# Shaping a minibinder against a Corynebacterium DUF2283 protein

The starting design is a helical minibinder of 80 residues that lays its fourth helix across the strands of its target, a DUF2283 domain-containing protein from Corynebacterium.

Target sequence, possibly one domain of the protein: MNFNYDPEADAAYLAISQSGALPEKQISAITTEGMEGEIEIDVDEDGKVIGIEFVNASLILPADYLRK

Starting binder: SPSARIKRRRFQEALDFLERLERRDPEAAELFREAVEMHREEGATPEELRRYIKENYPFPDIWLFRRFLRALTYYIEAQQ

The predicted pose of the binder on its target:
């Protein structure tokens, strides 16, 4: 399973890499007007995207997706 | 306001996380408090904190690493 929603933190994470590597860098504060949360993107040392976090996930992801 | 309610819930969630961490892994809990102090006392940036915690604890997987960072961010936001 590569997707996890934590309702206590209201944050969701999509793991793209299966390697277990931890991110080297992050792209933060990805948001736009009307979006009541943000996306953060984890990047490894080779410049590859390894995961995506959704902050305030209940407010920026479709509810039916979170119920899965 | 809804924003104020969200921030309070986030801080409480961070405190609950730290409490569970204290019981399960006191060394990791000490690192959490260390990171809070680095921000408060030295003005450490989010990037500097992330690097420090990554280098000073053998996180078993991305899930615990991100959960720790999320709780830390929520805690620090409440310190403003």
């Amino acid at each position: 399973m590569n997707f996890n929603y934590d309702p206590e933190a209201d944050a969701a994470y999509l793991a793209i890499s299966q390697s277990g590597a931890l991110p080297e860098k992050q792209i933060s504060a990805i948001t736009t007007e009307g979006m009541e949360g943000e996306i953060e993107i984890d990047v490894d040392e080779d410049g590859k995207v390894i995961g995506i976090e959704f902050v305030n996930a209940s407010l920026i992801l479709p509810a039916d997706y979170l119920r899965k | 306001s809804p924003s104020a309610r969200i921030k309070r819930r986030r801080f409480q969630e961070a405190l609950d996380f730290l409490e569970r961490l204290e019981r399960r892994d006191p060394e990791a809990a000490e690192l959490f408090r260390e990171a809070v102090e680095m921000h408060r006392e030295e003005g450490a940036t989010p990037e500097e904190l992330r690097r420090y915690i990554k280098e000073n604890y053998p996180f078993p997987d991305i899930w615990l690493f991100r959960r720790f960072l999320r709780a830390l961010t929520y805690y620090i936001e409440a310190q403003q």

On helix 4, the binder's I62, W63 and F65 meet a surface that includes target Y13, L22 and P23, while its R66, R67 and R70 pair with acidic side chains. Helix 1 sits by the target loop holding E8 and A9, and helix 3 runs along target L22 to Q26. Every structure and binding effect described here is predicted by computation, not measured.

## W63M

Does W63M sacrifice binding strength? Yes, predicted strength drops. On helix 4, the binder's W63 lies against target N2, F3, N4, Y13 and A15, whereas the methionine variant cannot be placed with confidence. A thin, flexible chain probably cannot cover what the broad ring covers.

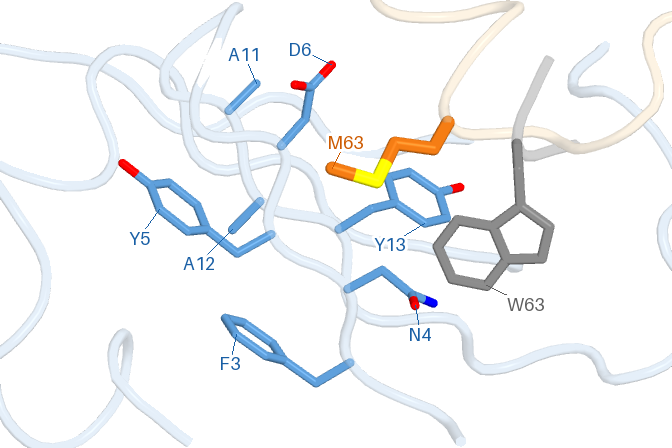
W63M, with the old side chain gray, the new one orange, and target residues including F3, N4 and Y13 blue. Dashes in these pictures mark polar contacts in a single prediction; a bond that most other predictions lack is treated as absent in the text.

## E55R

What happens to binding if we go with E55R? Nothing really; the prediction is roughly unchanged. Neither side chain makes a lasting target contact from this spot on helix 3, which may be why reversing the charge is tolerated. Binder E13 loses its touch with target A9, and the starting design remains the current lead.

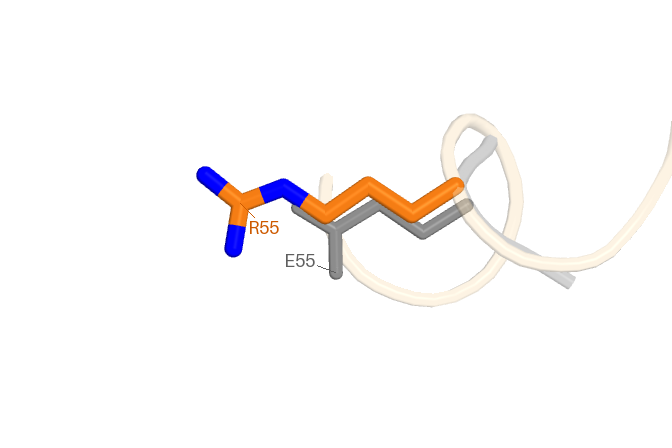
E55R, with no target residue near enough to draw.

## W63V

Would W63V leave the binder holding the target any differently from the current lead? Yes, it is predicted to hold more weakly. Valine replaces the ring that reaches target N4 and Y13, and no reliable pose emerges. Being hydrophobic is apparently not enough here.

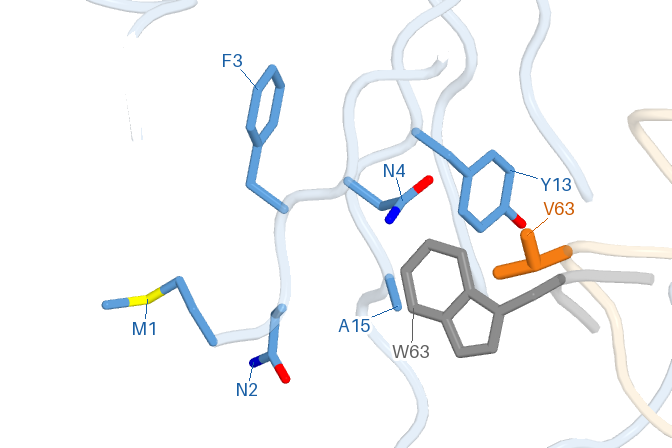
W63V beside target N2, F3, N4, Y13 and A15.

## W63Q

Does W63Q reduce the binder's affinity for the target? Yes, it reduces the computed affinity. Glutamine offers hydrogen bonds to a patch containing target N2 and N4, but the complex is too uncertain to show any. Like methionine and valine, it lacks a wide aromatic face, the likely common problem.

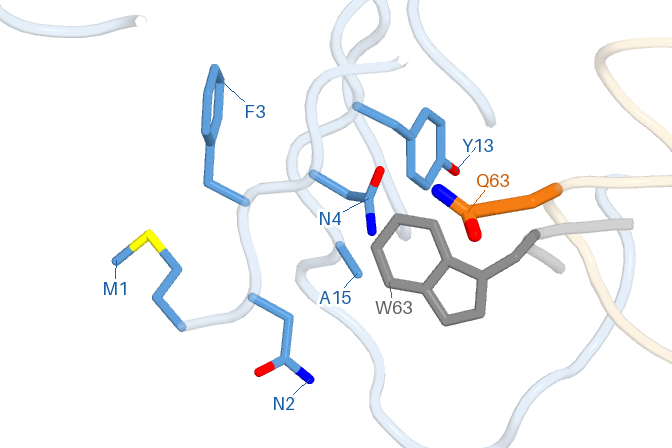
W63Q with target N2, N4 and Y13 nearby.

## R70Y

Does R70Y cost binding strength? Yes, the predicted cost is large. R70, on binder helix 4, forms salt bridges with target E40 and E53 and leans on V55. The tyrosine variant has no dependable placement, plausibly because a neutral ring cannot balance those negative charges.

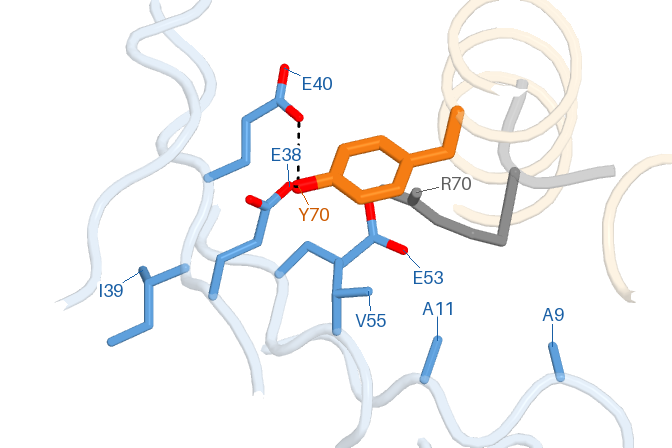
R70Y near target E40, E53 and V55.

## I62M

What happens if we choose I62M? Modelled binding gets much weaker. The binder's I62 nestles against target Y13 and P23, and with methionine the docking becomes uncertain. Both residues are hydrophobic, so shape may be the issue: isoleucine is compact and branched, methionine longer and floppier.

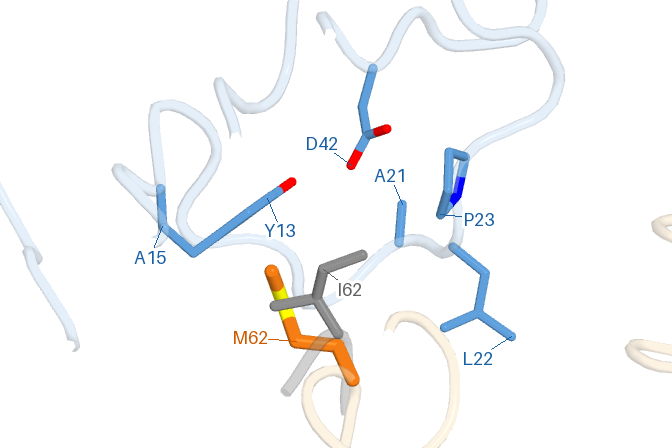
I62M among target Y13, L22 and P23.

## R10K/R67H

Would R10K/R67H bind any differently from the current lead? Yes, more weakly, by prediction. Binder R10, on helix 1, hydrogen-bonds to target N56, and binder R67 forms a salt bridge with target D6. Lysine keeps the charge with less reach, while histidine is mostly neutral. The variant yields no trustworthy pose, and we cannot divide the blame between the swaps.

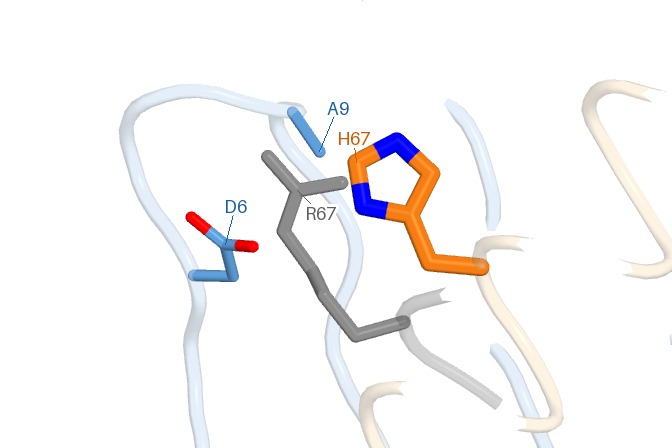
The R67H swap beside target D6 and A9.

## L69R

Does L69R reduce affinity for the target? No, it raises the predicted affinity. Leucine at this helix 4 position only grazes target Q26, but arginine forms salt bridges with target D42 and E53. Binder R66, meanwhile, gives up target E40 and D42. The gain seems to come from bringing a nearly idle position into the acidic patch. This variant becomes the current lead.

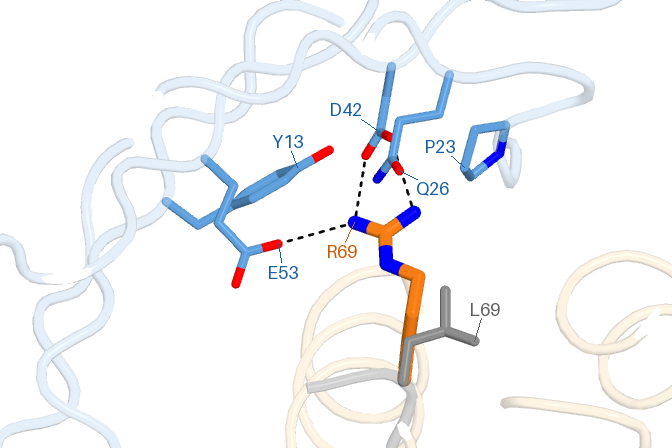
L69R with target Q26, D42 and E53.

## R67L

Does adding R67L sacrifice binding strength? Yes, computed strength falls. The salt bridge to target D6 disappears, and leucine merely brushes target D6 and A9. Binder R10 also loses its hydrogen bond to target N56. Binder E13 no longer sits close to the like charges of target D6 and E8, but that relief apparently does not make up the loss.

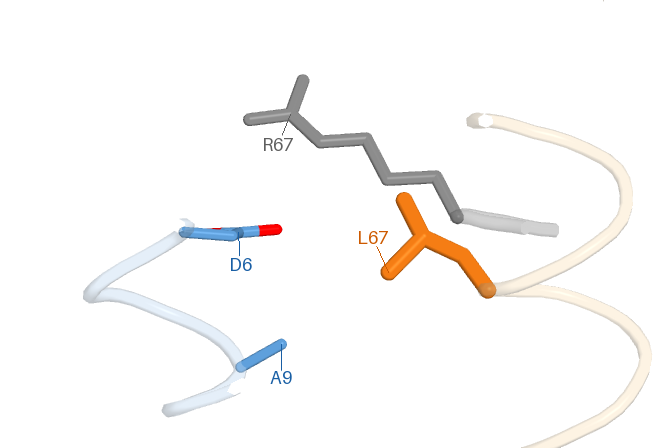
R67L next to target D6 and A9.

## W63M with L69R in place

What happens to binding if we make W63M in this background? It is predicted to weaken. Tryptophan spreads over target N2, N4, Y13 and A15, while methionine only skims N4, supporting the idea that coverage matters. The bond from binder R10 to target N56 is lost too.

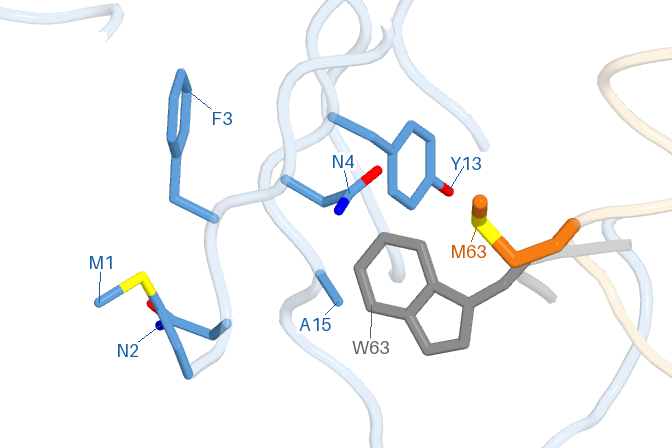
W63M facing target N2, N4, Y13 and A15.

## R69H

Would R69H change how the current lead binds? Yes, it is expected to bind far more weakly. Arginine bridges to target D42 and E53, but the histidine variant finds no convincing position. Histidine is probably too short and too seldom charged to stand in.

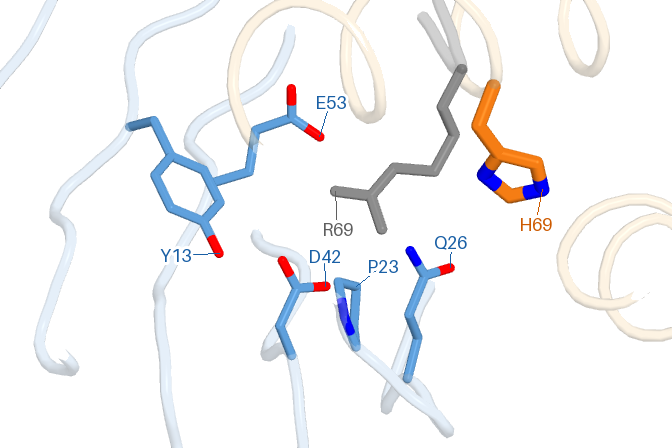
R69H near target Y13, D42 and E53.

## D61F

Does D61F lower the binder's affinity? Yes, modelled affinity falls sharply. D61 sits in a binder loop, hardly touching target L22, and the variant's placement is unresolved. The contacts do not explain so large a loss; perhaps aspartate supports the turn into helix 4.

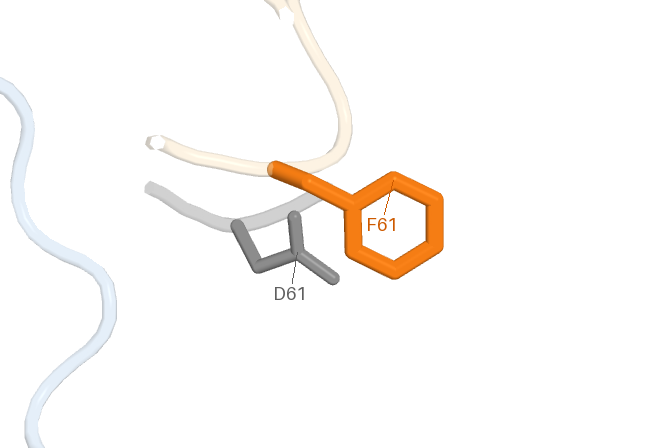
D61F, with no target residue within drawing distance.

## R67Y

Does R67Y give up binding strength? Yes, predicted binding is weaker. Tyrosine hydrogen-bonds to target D6 and rests on target A9, while binder E13 loses contact with target E8. The new contacts look reasonable, yet a neutral hydrogen bond seems a poor trade for arginine's salt bridge to that aspartate.

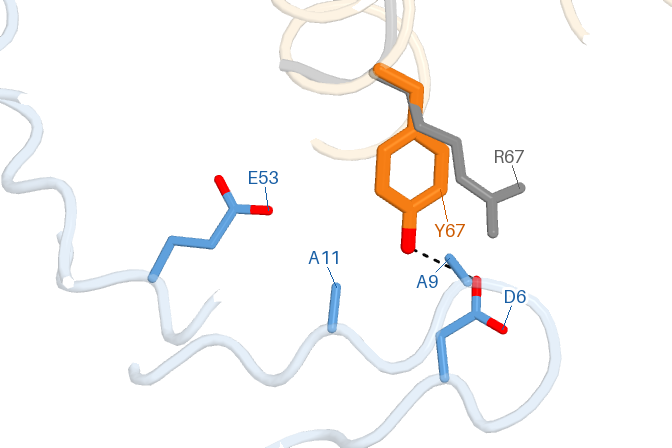
R67Y by target D6 and A9, with the old binder laid onto the new pose.

## R69N

What becomes of binding with R69N? It gets far weaker in the prediction. The arginine that pairs with target D42 and E53 is gone, and no clear arrangement results. Leucine, histidine and asparagine all trail arginine here, suggesting a need for both length and positive charge.

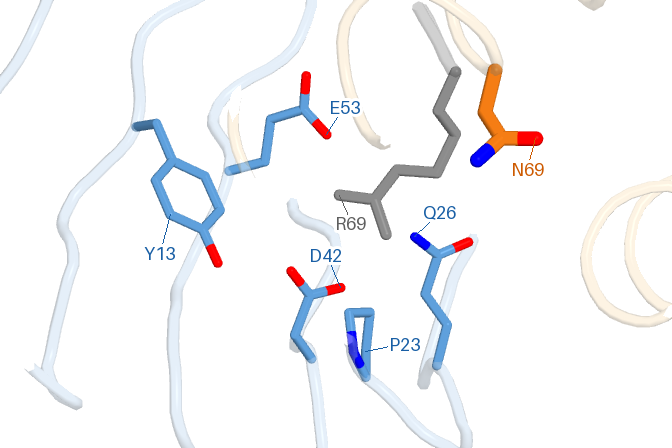
R69N alongside target Q26, D42 and E53.

## F65Q

Would F65Q make the binder grip any differently? Yes, the computed grip is weaker. On helix 4, the binder's F65 presses against target L22 and P23, and glutamine leaves the pose in doubt. A polar amide presumably suits this nonpolar loop less well than a phenyl ring does.

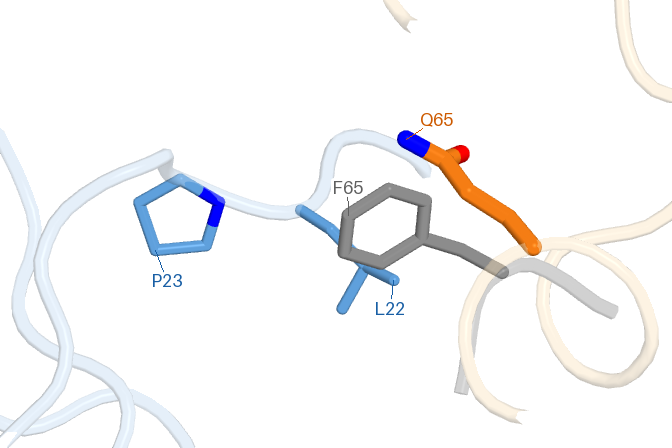
F65Q opposite target L22 and P23.

## D61K

Does D61K reduce affinity? Yes, the predicted reduction is large. The variant cannot be reliably docked, and aspartate's faint contact with target L22 again fails to explain it. Since both an aromatic and a positive replacement fare badly, a structural role within the binder loop is plausible.

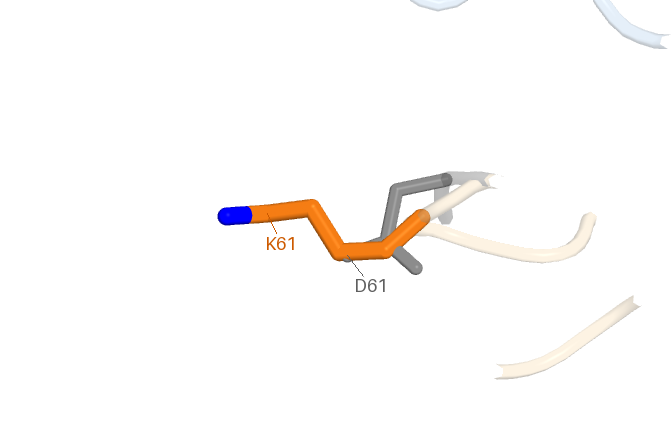
D61K laid onto the earlier design's pose, with no target residue close enough to show.

## R66A

Does R66A sacrifice binding strength? No, predicted strength improves. Arginine's salt bridge to target E53 and hydrogen bond to the backbone of target A11 vanish, while alanine keeps contact with target Y13. Nearby, binder I62 gains target I50, and binder W63 exchanges target N2 and A15 for Y5 and D6.

With binder R69 already serving the acidic patch, a bulky neighbour may be dispensable, and trimming it may let helix 4 settle better. The current lead is now R66A/L69R.

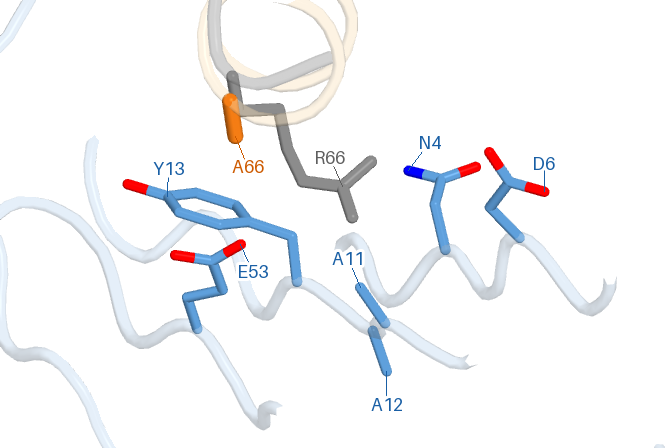
R66A among target A11, Y13 and E53.

## E13A/I62V

What happens to binding if we go with E13A/I62V? It is predicted to improve greatly. On helix 1, alanine replaces a glutamate lying against target E8 and only lightly touches E8 and A9, which may ease repulsion. On helix 4, valine keeps target Y13 and L22 but lets go of P23 and I50.

Not every shift looks helpful: binder D16 comes near the like charge of target E8, and binder R69 loses its bridge to target E53. Neither swap is tested alone, so the credit belongs to the pair, and both join the current lead.

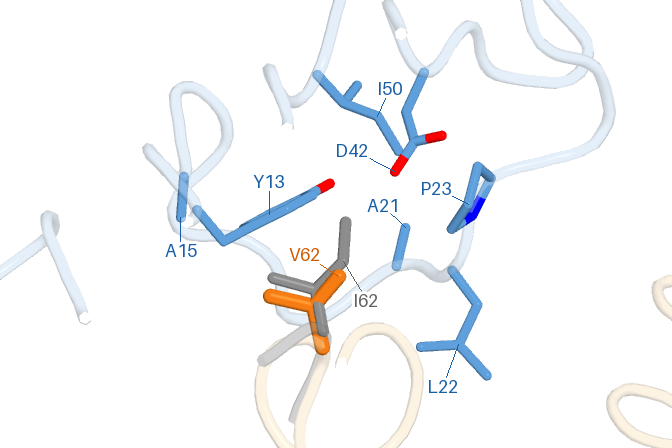
The I62V swap with target Y13, L22, P23 and I50.

## V62W

Would V62W bind any differently from the current lead? Yes, far more weakly, as modelled. Tryptophan keeps target Y13 but trades L22 for A15. Binder R50 gains a hydrogen bond to target Q26, while binder R67 loses contact with target D6. The large ring probably nudges the helix out of its preferred seat.

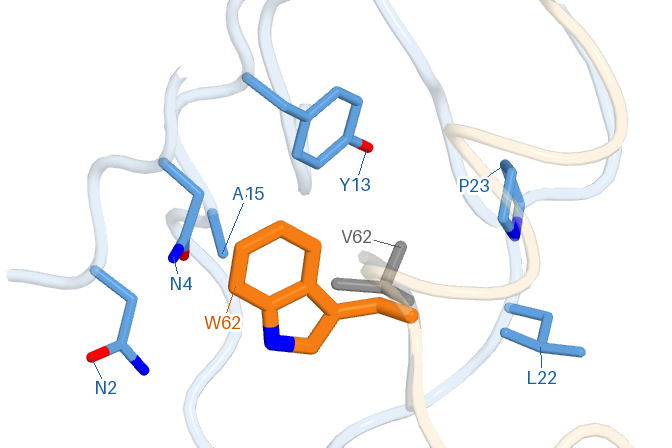
V62W amid target Y13, A15 and L22.

## What this target wants from a binder

The best design overall is E13A/I62V/R66A/L69R, which is predicted to bind far better than the start.

Final binder: SPSARIKRRRFQAALDFLERLERRDPEAAELFREAVEMHREEGATPEELRRYIKENYPFPDVWLFARFRRALTYYIEAQQ

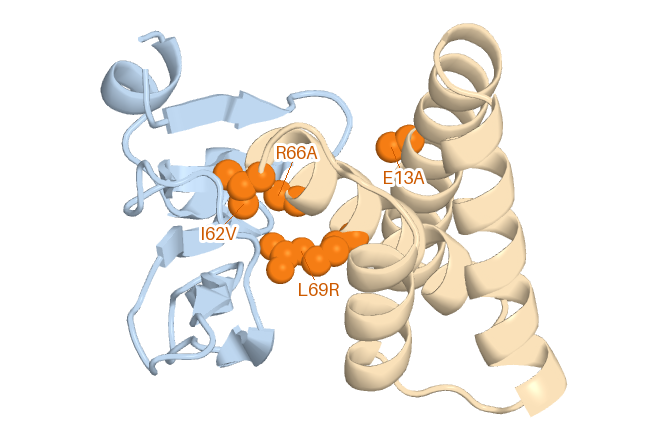
The whole final complex, with the target pale blue, the binder pale orange, and side chains that differ from the start as orange spheres.

The predictions favor an interface carried by binder helix 4, with nonpolar side chains sized to their sites. Position 63 prefers a broad tryptophan over target N4, Y5, D6 and Y13, and position 65 a phenylalanine against target L22 and P23. Binder position 62 suits a compact, branched residue, and position 66 does better as alanine than arginine, at least with R69 present.

They also favor arginines at binder positions 67, 69 and 70, facing target D6, D42 and E53 respectively. Placement seems to matter more than total charge, since adding an arginine at binder position 55 changes little. On the flanks, the final binder's R10 and R20 engage target N56 and E8, and its R50, R51 and K54 hold the stretch around target E24, though none of these is tested alone.

The computed outcomes argue against shrinking binder W63, making F65 polar, putting a long or bulky residue at 62, or neutralizing R67, R69 or R70. Keeping an acid out of binder position 13 may help, though that evidence comes from a paired swap. They also favor retaining binder D61, a reminder that a residue with little target contact is not always free to change.